Nanobody variants against a molybdopterin synthase sulfur carrier subunit

The target is the molybdopterin synthase sulfur carrier subunit from Planctomycetia: MATIFIPAQLRTLTAGIEQLEMDVHNVREVIDQLEQRFPGIRDRLCQQDQISPSLQISIDSVITSRGMIAKIQPNSEVHFIPAIAGG

The starting nanobody, numbered sequentially along the chain, is: QVQLQESGGGLVQAGDSLRLSCTTSGSIFNYDVFGWFRQAPGEEREFGASIDKDGGTDYADSVKGRFTISRDNAKNTVYLQMNSLKAEDTAVYYCAAFRLIIRRGDPSDHYWGQGTQVTVSS

Predicted structure:
């Protein structure tokens, strides 16, 4: 089970839940599972079926640029963190 | 089959109090987090309050200090006590239950109630 950490600005959509465990293989599956339970969260995480430009994804403390297709291992820790825009 | 049933909604005046109840089946009452959400016409559903099975609570800023969530384990019921109601509290209020572990192919980790209308007139 991967551990999915909810960023503070989104916890108003997840009933204050800070983390969840999920049986998922990639970031797209994480977002699909989140949206099924917490309607509206996909619009905060995604833009045009890709990760929002305002966010970065960390998997096991490593920032990935692979977006929705990024692979997740069974014991991974996944964070959605604010991106620092370069302009 | 209804898994969560909200009750206690109605029409009240600004400044009034109202208590909502969410009654669950016994197996769902063991879920990890219960939440009250609300949706005003034309708005997105928004979080109001939550309680975990250890009694830990969380509140949206808009209701903090006025709303209190609680649970009665003997009655399999979660309550939302709403005090000092305002016109902006007018919404359909939904109860929801969540597990924090989501297994592949098992949708039974969450349930939503059908909602109860709360209308606050000035």
């Amino acid at each position: 089970m991967a551990t999915i950490f909810i960023p503070a600005q989104l916890r108003t959509l997840t009933a204050g839940i800070e983390q969840l465990e999920m049986d998922v293989h990639n970031v797209r599956e994480v977002i699909d599972q989140l949206e099924q339970r917490f309607p509206g969260i996909r619009d905060r995480l995604c833009q045009q079926d890709q990760i929002s430009p305002s966010l970065q994804i960390s998997i096991d403390s490593v920032i990935t640029s692979r977006g929705m297709i990024a692979k997740i291992q069974p014991n991974s820790e996944v964070h959605f963190i604010p991106a620092i825009a370069g302009g | 089959q209804v898994q969560l049933q909200e009750s206690g909604g109605g029409l009240v005046q600004a400044g009034d109090s109202l208590r909502l109840s969410c009654t669950t089946s016994g197996s769902i009452f063991n879920y990890d987090v219960f939440g009250w959400f609300r949706q005003a016409p034309g708005e997105e559903r928004e979080f109001g309050a939550s309680i975990d099975k250890d009694g830990g609570t969380d509140y949206a800023d808009s209701v903090k200090g006025r709303f209190t969530i609680s649970r009665d384990n003997a009655k399999n019921t979660v309550y939302l006590q709403m005090n000092s109601l305002k016109a902006e509290d007018t919404a359909v209020y939904y109860c929801a239950a969540f597990r924090l572990i989501i297994r592949r192919g098992d949708p039974s980790d969450h349930y939503w109630g059908q909602g109860t209308q709360v209308t606050v007139s000035s």

All structures and binding effects here are computed predictions rather than measurements.

The first variant is Ser50Thr, in the binder's CDR2, where serine rests against the target's Ala15 and hydrogen-bonds to its backbone. The binder bearing Ser50Thr is predicted to stick to the target worse than its parent, the starting sequence. Threonine still touches Ala15 but loses the hydrogen bond, and new framework contacts don't compensate. Its extra methyl group may turn the hydroxyl away.

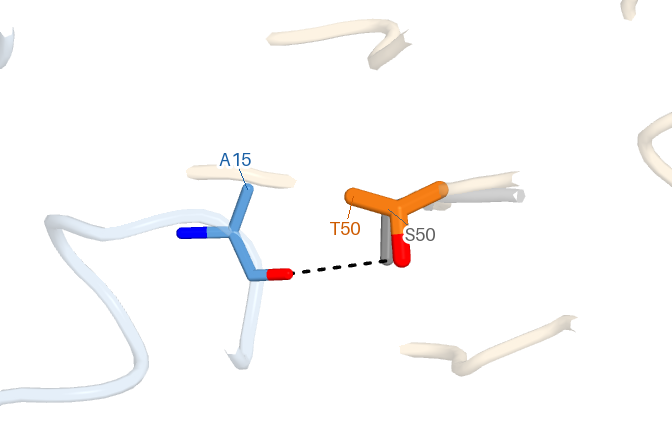
Ser50Thr beside the target's Ala15, with the old side chain in gray, the new one in orange and target residues in blue. Dashes in these pictures mark polar contacts in a single prediction; some don't hold up in repeat predictions, and the text doesn't count them.

Ile102His changes a CDR3 residue that lies against the target's Met22 and Arg37 and makes backbone hydrogen bonds with Glu21 and Asp23. With Ile102His in place, predicted binding falls sharply. No reliable bound structure emerges, so we can only infer that a polar ring suits this greasy spot poorly.

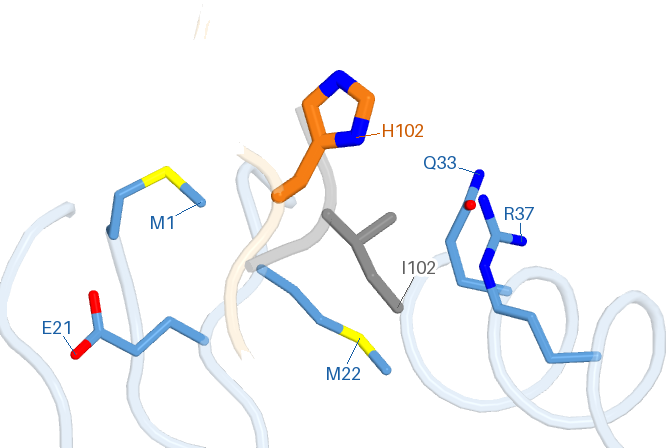
Ile102His laid onto the parent's pose, near the target's Glu21, Met22 and Arg37.

Next door, Ile101Lys replaces a side chain that touches the target's Glu21. For this variant, we'd expect binding on par with the parent's. Lysine reaches the target's Met1 as well as Glu21, but forms no salt bridge, which may be why its charge adds nothing. The parent sequence stays.

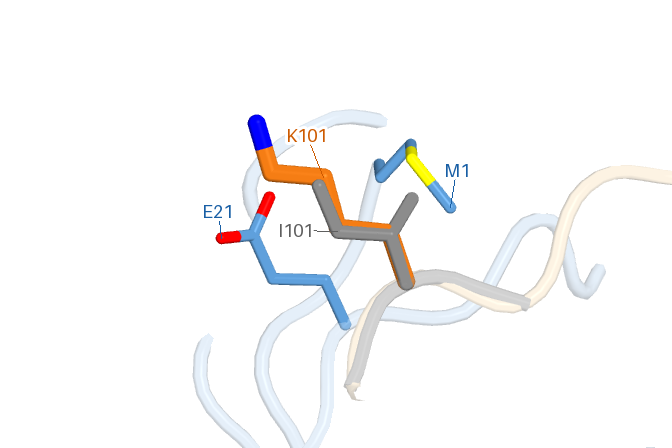
Ile101Lys with the target's Met1 and Glu21.

Ile101Val shortens that same isoleucine beside the target's Glu21. The binder bearing it is predicted to stick about as well as the parent, which is kept. Valine preserves the contact, and the position appears tolerant of both size and charge.

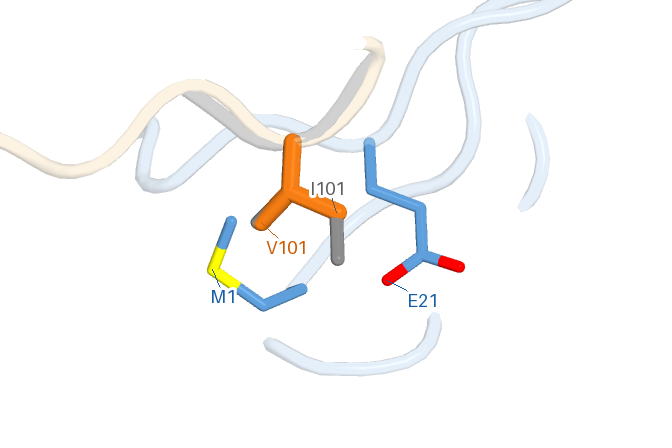
Ile101Val with the target's Met1 and Glu21.

Arg99Ser/Leu100Thr alters neighbors in CDR3. Arg99 only grazes the target's Leu20, while Leu100 sits against Ile17 and Leu20 and pairs its backbone with Glu21. With both replacements in place, predicted binding rises, and this becomes the parent sequence. The new residues keep those contacts, and the binder's Ile101 shifts from Glu21 to Met1. Smaller side chains may let the loop settle better, but neither replacement can be credited alone.

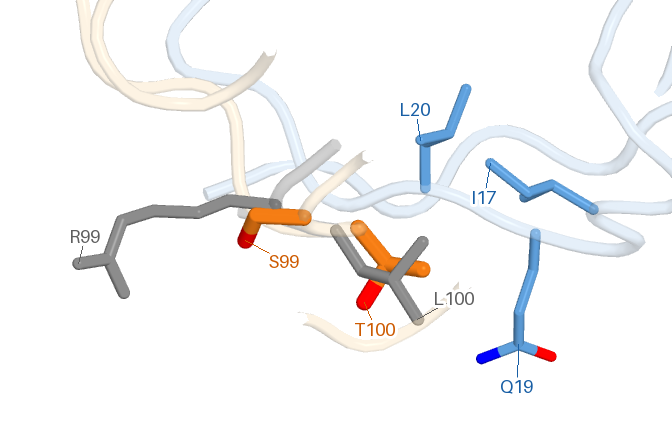
Arg99Ser/Leu100Thr with the target's Ile17, Gln19 and Leu20.

Ile102Val trims the side chain lying on the target's Met22 and Arg37. We'd expect this variant to bind more weakly than the parent. Valine keeps those contacts and the backbone hydrogen bonds, and even touches the target's Gln33. Being a carbon short, it probably fills the space less snugly.

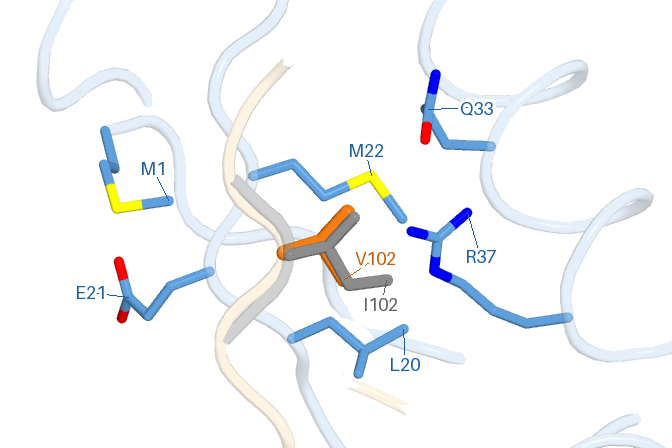
Ile102Val with the target's Glu21, Met22, Gln33 and Arg37.

Val33Ala/Asp109Ser changes a CDR1 valine that touches the target's Ile17 and a CDR3 aspartate that forms a salt bridge with its Arg37. The binder bearing this pair is predicted to stick far worse than the parent, and cannot be placed on the target with confidence. Less hydrophobic packing, the missing charge or both could be responsible.

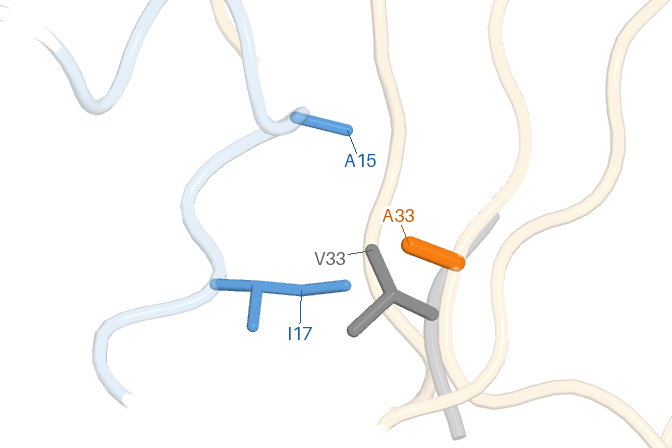
The Val33Ala replacement with the target's Ala15 and Ile17.

Pro107Ala/Asp109Lys reverses the charge of that same partner of Arg37 and replaces a CDR3 proline that has no consistent contact with the target. With these in place, predicted binding drops steeply. Neither new residue holds on to the target, and the salt bridge is gone. Arg37 would tend to repel a lysine, though losing the proline could also loosen the loop.

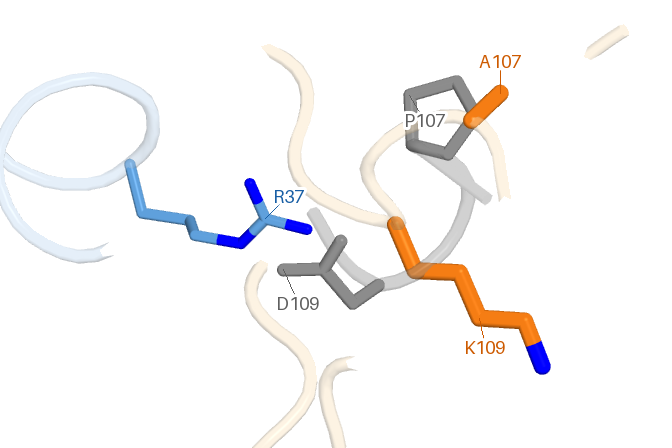
Pro107Ala/Asp109Lys near the target's Arg37.

Phe98Leu/Ile102His replaces a CDR3 ring nestled against the target's Ala15, Ile17 and Phe38, along with the isoleucine on Met22 and Arg37. We'd expect much weaker binding than the parent's. The bound arrangement is uncertain, as it was with histidine alone, so this says little about leucine at 98.

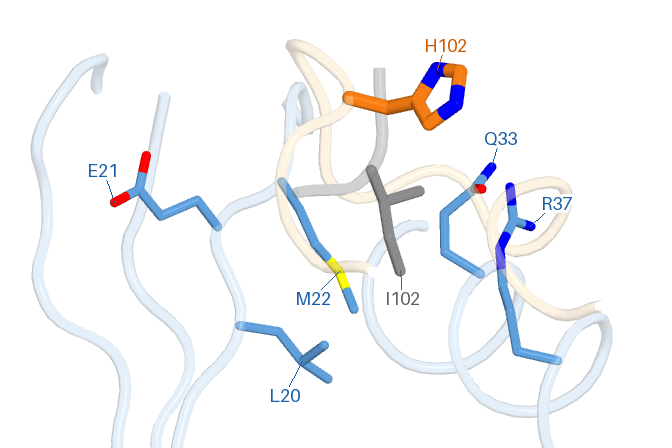
The Ile102His replacement laid onto the parent's pose, near the target's Leu20, Met22 and Arg37.

Thr100Ala/Ile102Lys changes both CDR3 residues whose backbones pair with the target's Glu21. Their side chains touch Ile17 and Leu20, and Met22 and Arg37, respectively. This binder is predicted to stick far worse than the parent, and has no dependable modelled position. Lysine would bring positive charge close to Arg37 and alanine offers less packing surface, but their effects can't be separated.

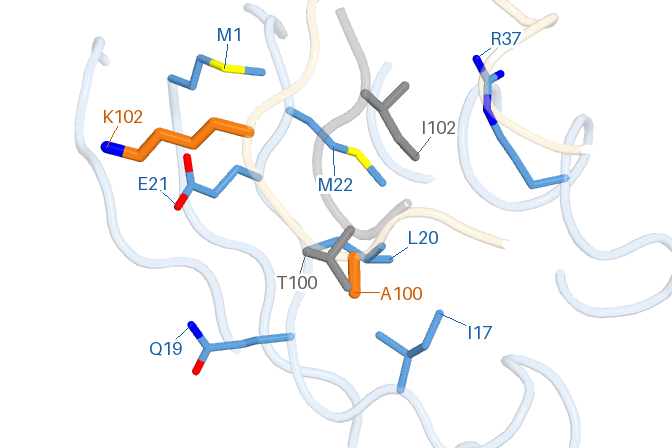
Thr100Ala/Ile102Lys laid onto the parent's pose, near the target's Ile17, Leu20, Met22 and Arg37.

Asp58Tyr/Ile102Pro combines a change in CDR2, where aspartate touches the target's Gly16, with another at the isoleucine that pairs with Glu21 and Asp23. With both in place, predicted binding falls. Tyrosine spreads over the target's Arg11, Thr12 and Gly16. Proline, which has no backbone NH to donate, loses the pairing and touches Met1 and Glu21 instead of Met22 and Arg37. That loss plausibly outweighs anything the ring adds.

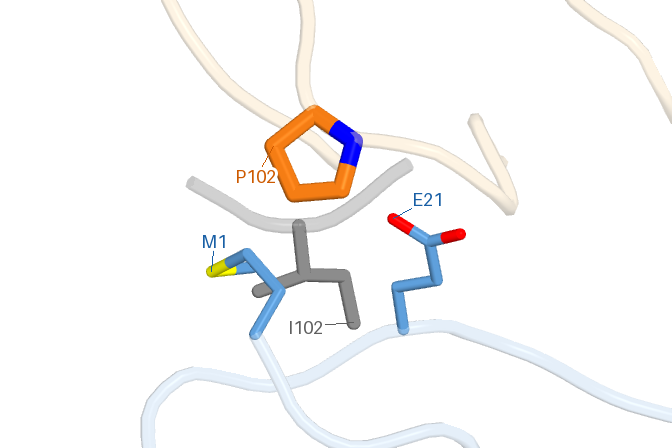
The Ile102Pro replacement near the target's Met1 and Glu21, with the old binder laid onto the new pose.

Phe98Met/Asp109Phe removes the ring on the target's Ala15, Ile17 and Phe38 together with the aspartate paired with Arg37. We'd expect this variant to bind far more weakly than the parent. There is no trustworthy complex to inspect. Methionine may be a poor substitute for a flat ring, and phenylalanine cannot form a salt bridge, so either could contribute.

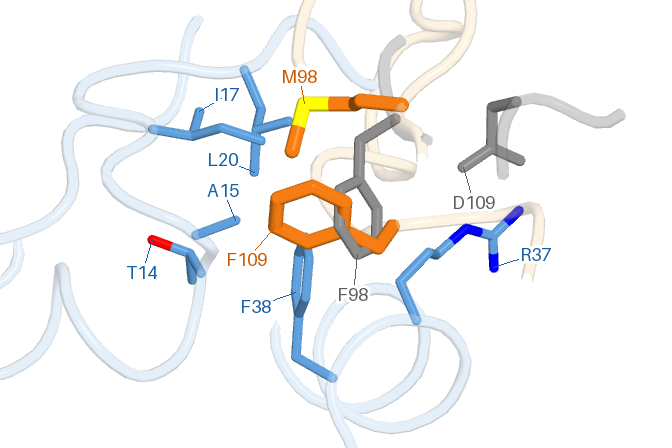
Phe98Met/Asp109Phe laid onto the parent's pose, near the target's Ala15, Ile17, Arg37 and Phe38.

Asp58Phe changes only the CDR2 aspartate touching the target's Gly16. The binder bearing it is predicted to stick better than the parent, and becomes the new parent sequence. Phenylalanine covers the target's Arg11 and Thr12 as well as Gly16. Glycine leaves its backbone exposed, and a flat ring can lie across such a surface, probably burying more of it than aspartate could.

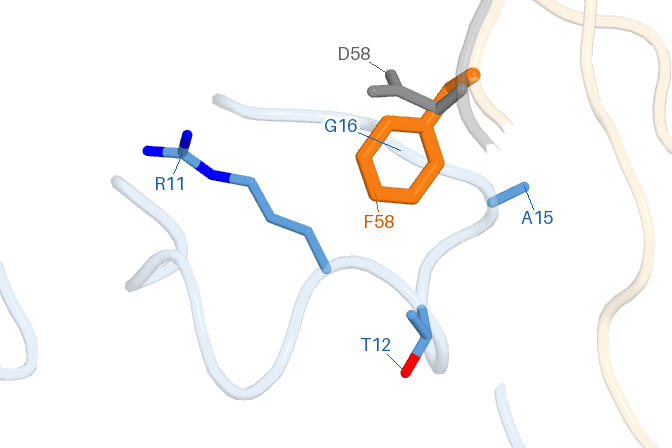
Asp58Phe with the target's Arg11, Thr12 and Gly16.

Ile102Pro now comes alone, replacing the residue that packs against the target's Met22 and Arg37 and bonds to Glu21 and Asp23. With it in place, predicted binding falls a long way. Proline again trades all this for contact with Met1 and Glu21, and the binder's Arg104 loses its hydrogen bond to the Asp23 backbone. The disruption seems to spread along the loop.

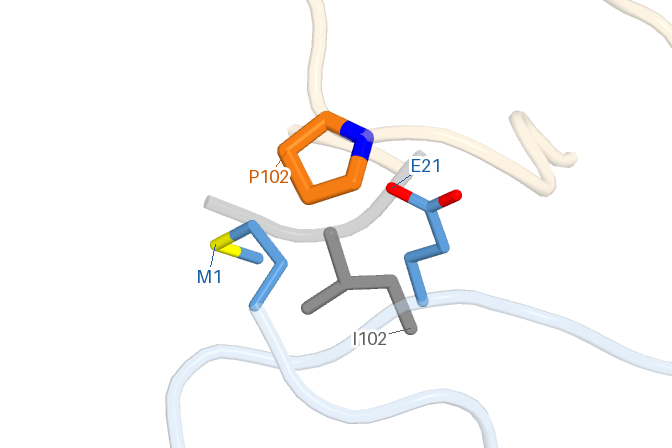
Ile102Pro near the target's Met1 and Glu21, with the old binder laid onto the new pose.

Ile102Tyr puts a larger side chain at the same site on the target's Met22 and Arg37. Here we'd expect weaker binding than the parent's. Tyrosine keeps the backbone bonds and packing and also reaches Leu20, but the binder's Phe98 loses touch with Ile17, and Asp109 no longer packs against Arg37. The ring may make room for itself at its neighbors' expense.

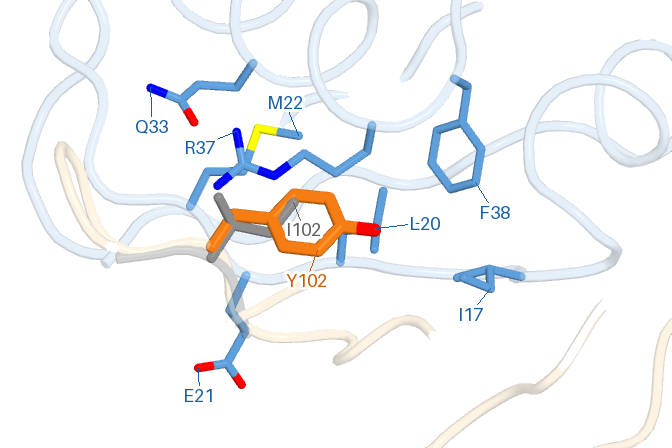
Ile102Tyr with the target's Leu20, Met22 and Arg37.

Phe98Tyr/Asp109Trp adds a hydroxyl to the ring on the target's Ala15, Ile17 and Phe38, and replaces the acidic partner of Arg37. The binder bearing these is predicted to stick much worse than the parent. Tyrosine keeps Ile17 and Phe38 but loses Ala15, while tryptophan finds no lasting contact. The missing salt bridge is a likely cause, though the hydroxyl may share the blame.

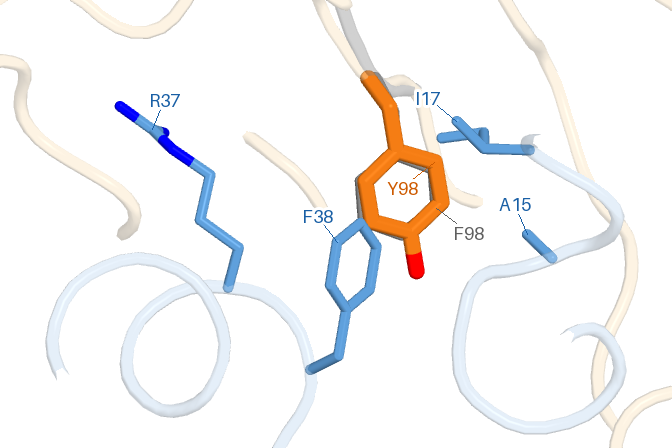
The Phe98Tyr replacement with the target's Ala15, Ile17 and Phe38.

His110Glu changes a CDR3 histidine that leans on the target's Arg37. With it in place, predicted binding falls sharply. Glutamate does form a salt bridge with Arg37, but the binder's Phe98 loses Ile17, Thr100 loses Leu20, and Ile102 loses its backbone bond to Asp23. A further acid beside Asp109 may pull the loop out of its best fit.

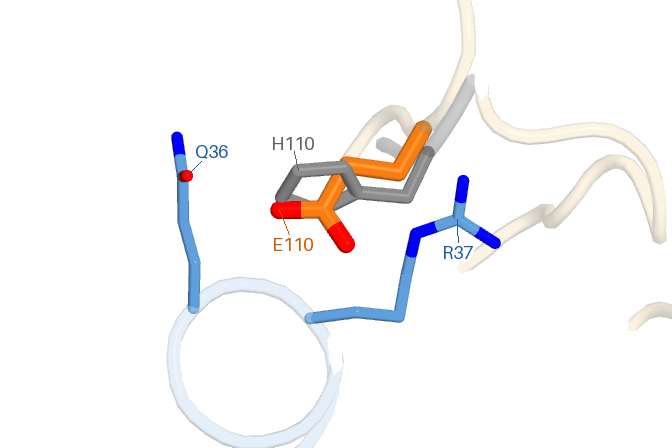
His110Glu with the target's Gln36 and Arg37.

His110Gln swaps that histidine on the target's Arg37 for a neutral amide. We'd expect this variant to bind more strongly than the parent, and it is carried forward. Glutamine hydrogen-bonds to the Arg37 backbone, while the backbones of the binder's Arg103 and Asp106 also gain bonds to Arg37. Some contacts go, including Ile102's bond to Asp23, but the new network seems to outweigh them. Unlike glutamate, glutamine can donate a side-chain hydrogen bond and adds no charge.

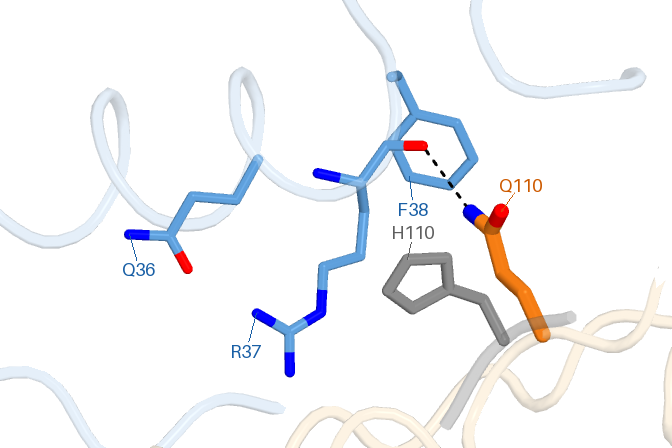
His110Gln with the target's Gln36, Arg37 and Phe38.

Asp52Asn removes the charge from a CDR2 residue with no regular contact with the target. The binder bearing it is predicted to stick about as well as the parent, which is retained. Asparagine also stays clear of the target, which probably explains the lack of effect.

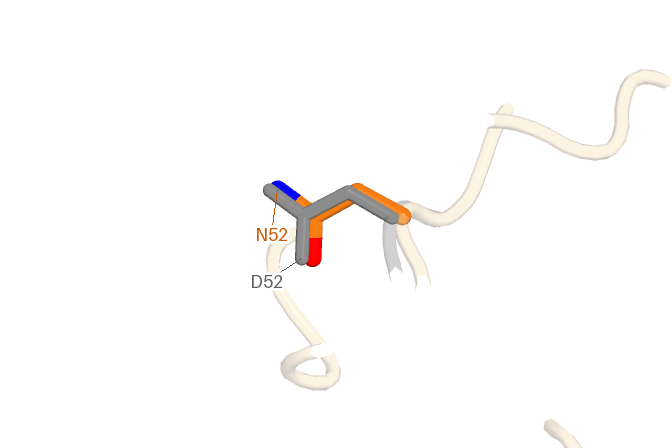
Asp52Asn, with no target residue close enough to be drawn.

The best design carries Asp58Phe/Arg99Ser/Leu100Thr/His110Gln. It has a confidently modelled interface and is predicted to bind far better than the starting nanobody: QVQLQESGGGLVQAGDSLRLSCTTSGSIFNYDVFGWFRQAPGEEREFGASIDKDGGTFYADSVKGRFTISRDNAKNTVYLQMNSLKAEDTAVYYCAAFSTIIRRGDPSDQYWGQGTQVTVSS

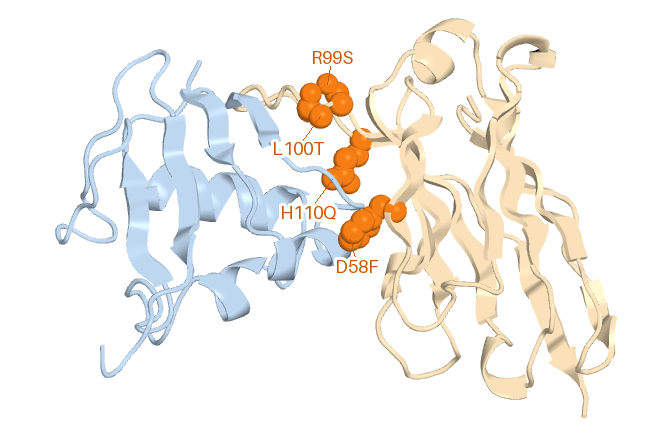
The final complex, with the target in pale blue, the binder in pale orange and side chains that differ from the start as orange spheres.

Against this target, the predictions favor a CDR3 that pairs its backbone with the target's Glu21 through binder positions 100 and 102. Isoleucine suits 102, against the target's Leu20, Met22 and Arg37, and the smaller, aromatic, polar and proline alternatives all fare worse. Serine at 99 and threonine at 100 are favored as a pair, while 101 and 52 tolerate the changes tried.

Around the target's Arg37, the predictions favor neutral glutamine at binder position 110 and argue against a second acid there. The binder's Asp109 salt bridge looks worth keeping, as does Phe98 on the target's Ala15, Ile17 and Phe38, though both were only changed alongside other residues. The binder's Arg104, never varied, supplies a salt bridge to the target's Glu29.

On the target's stretch from Arg11 to Ile17, the predictions favor phenylalanine at binder position 58 and serine rather than threonine at 50, with the binder's Val33 and Phe47 packing nearby. Throughout, an added contact is best avoided when it costs the fit of the residues around it.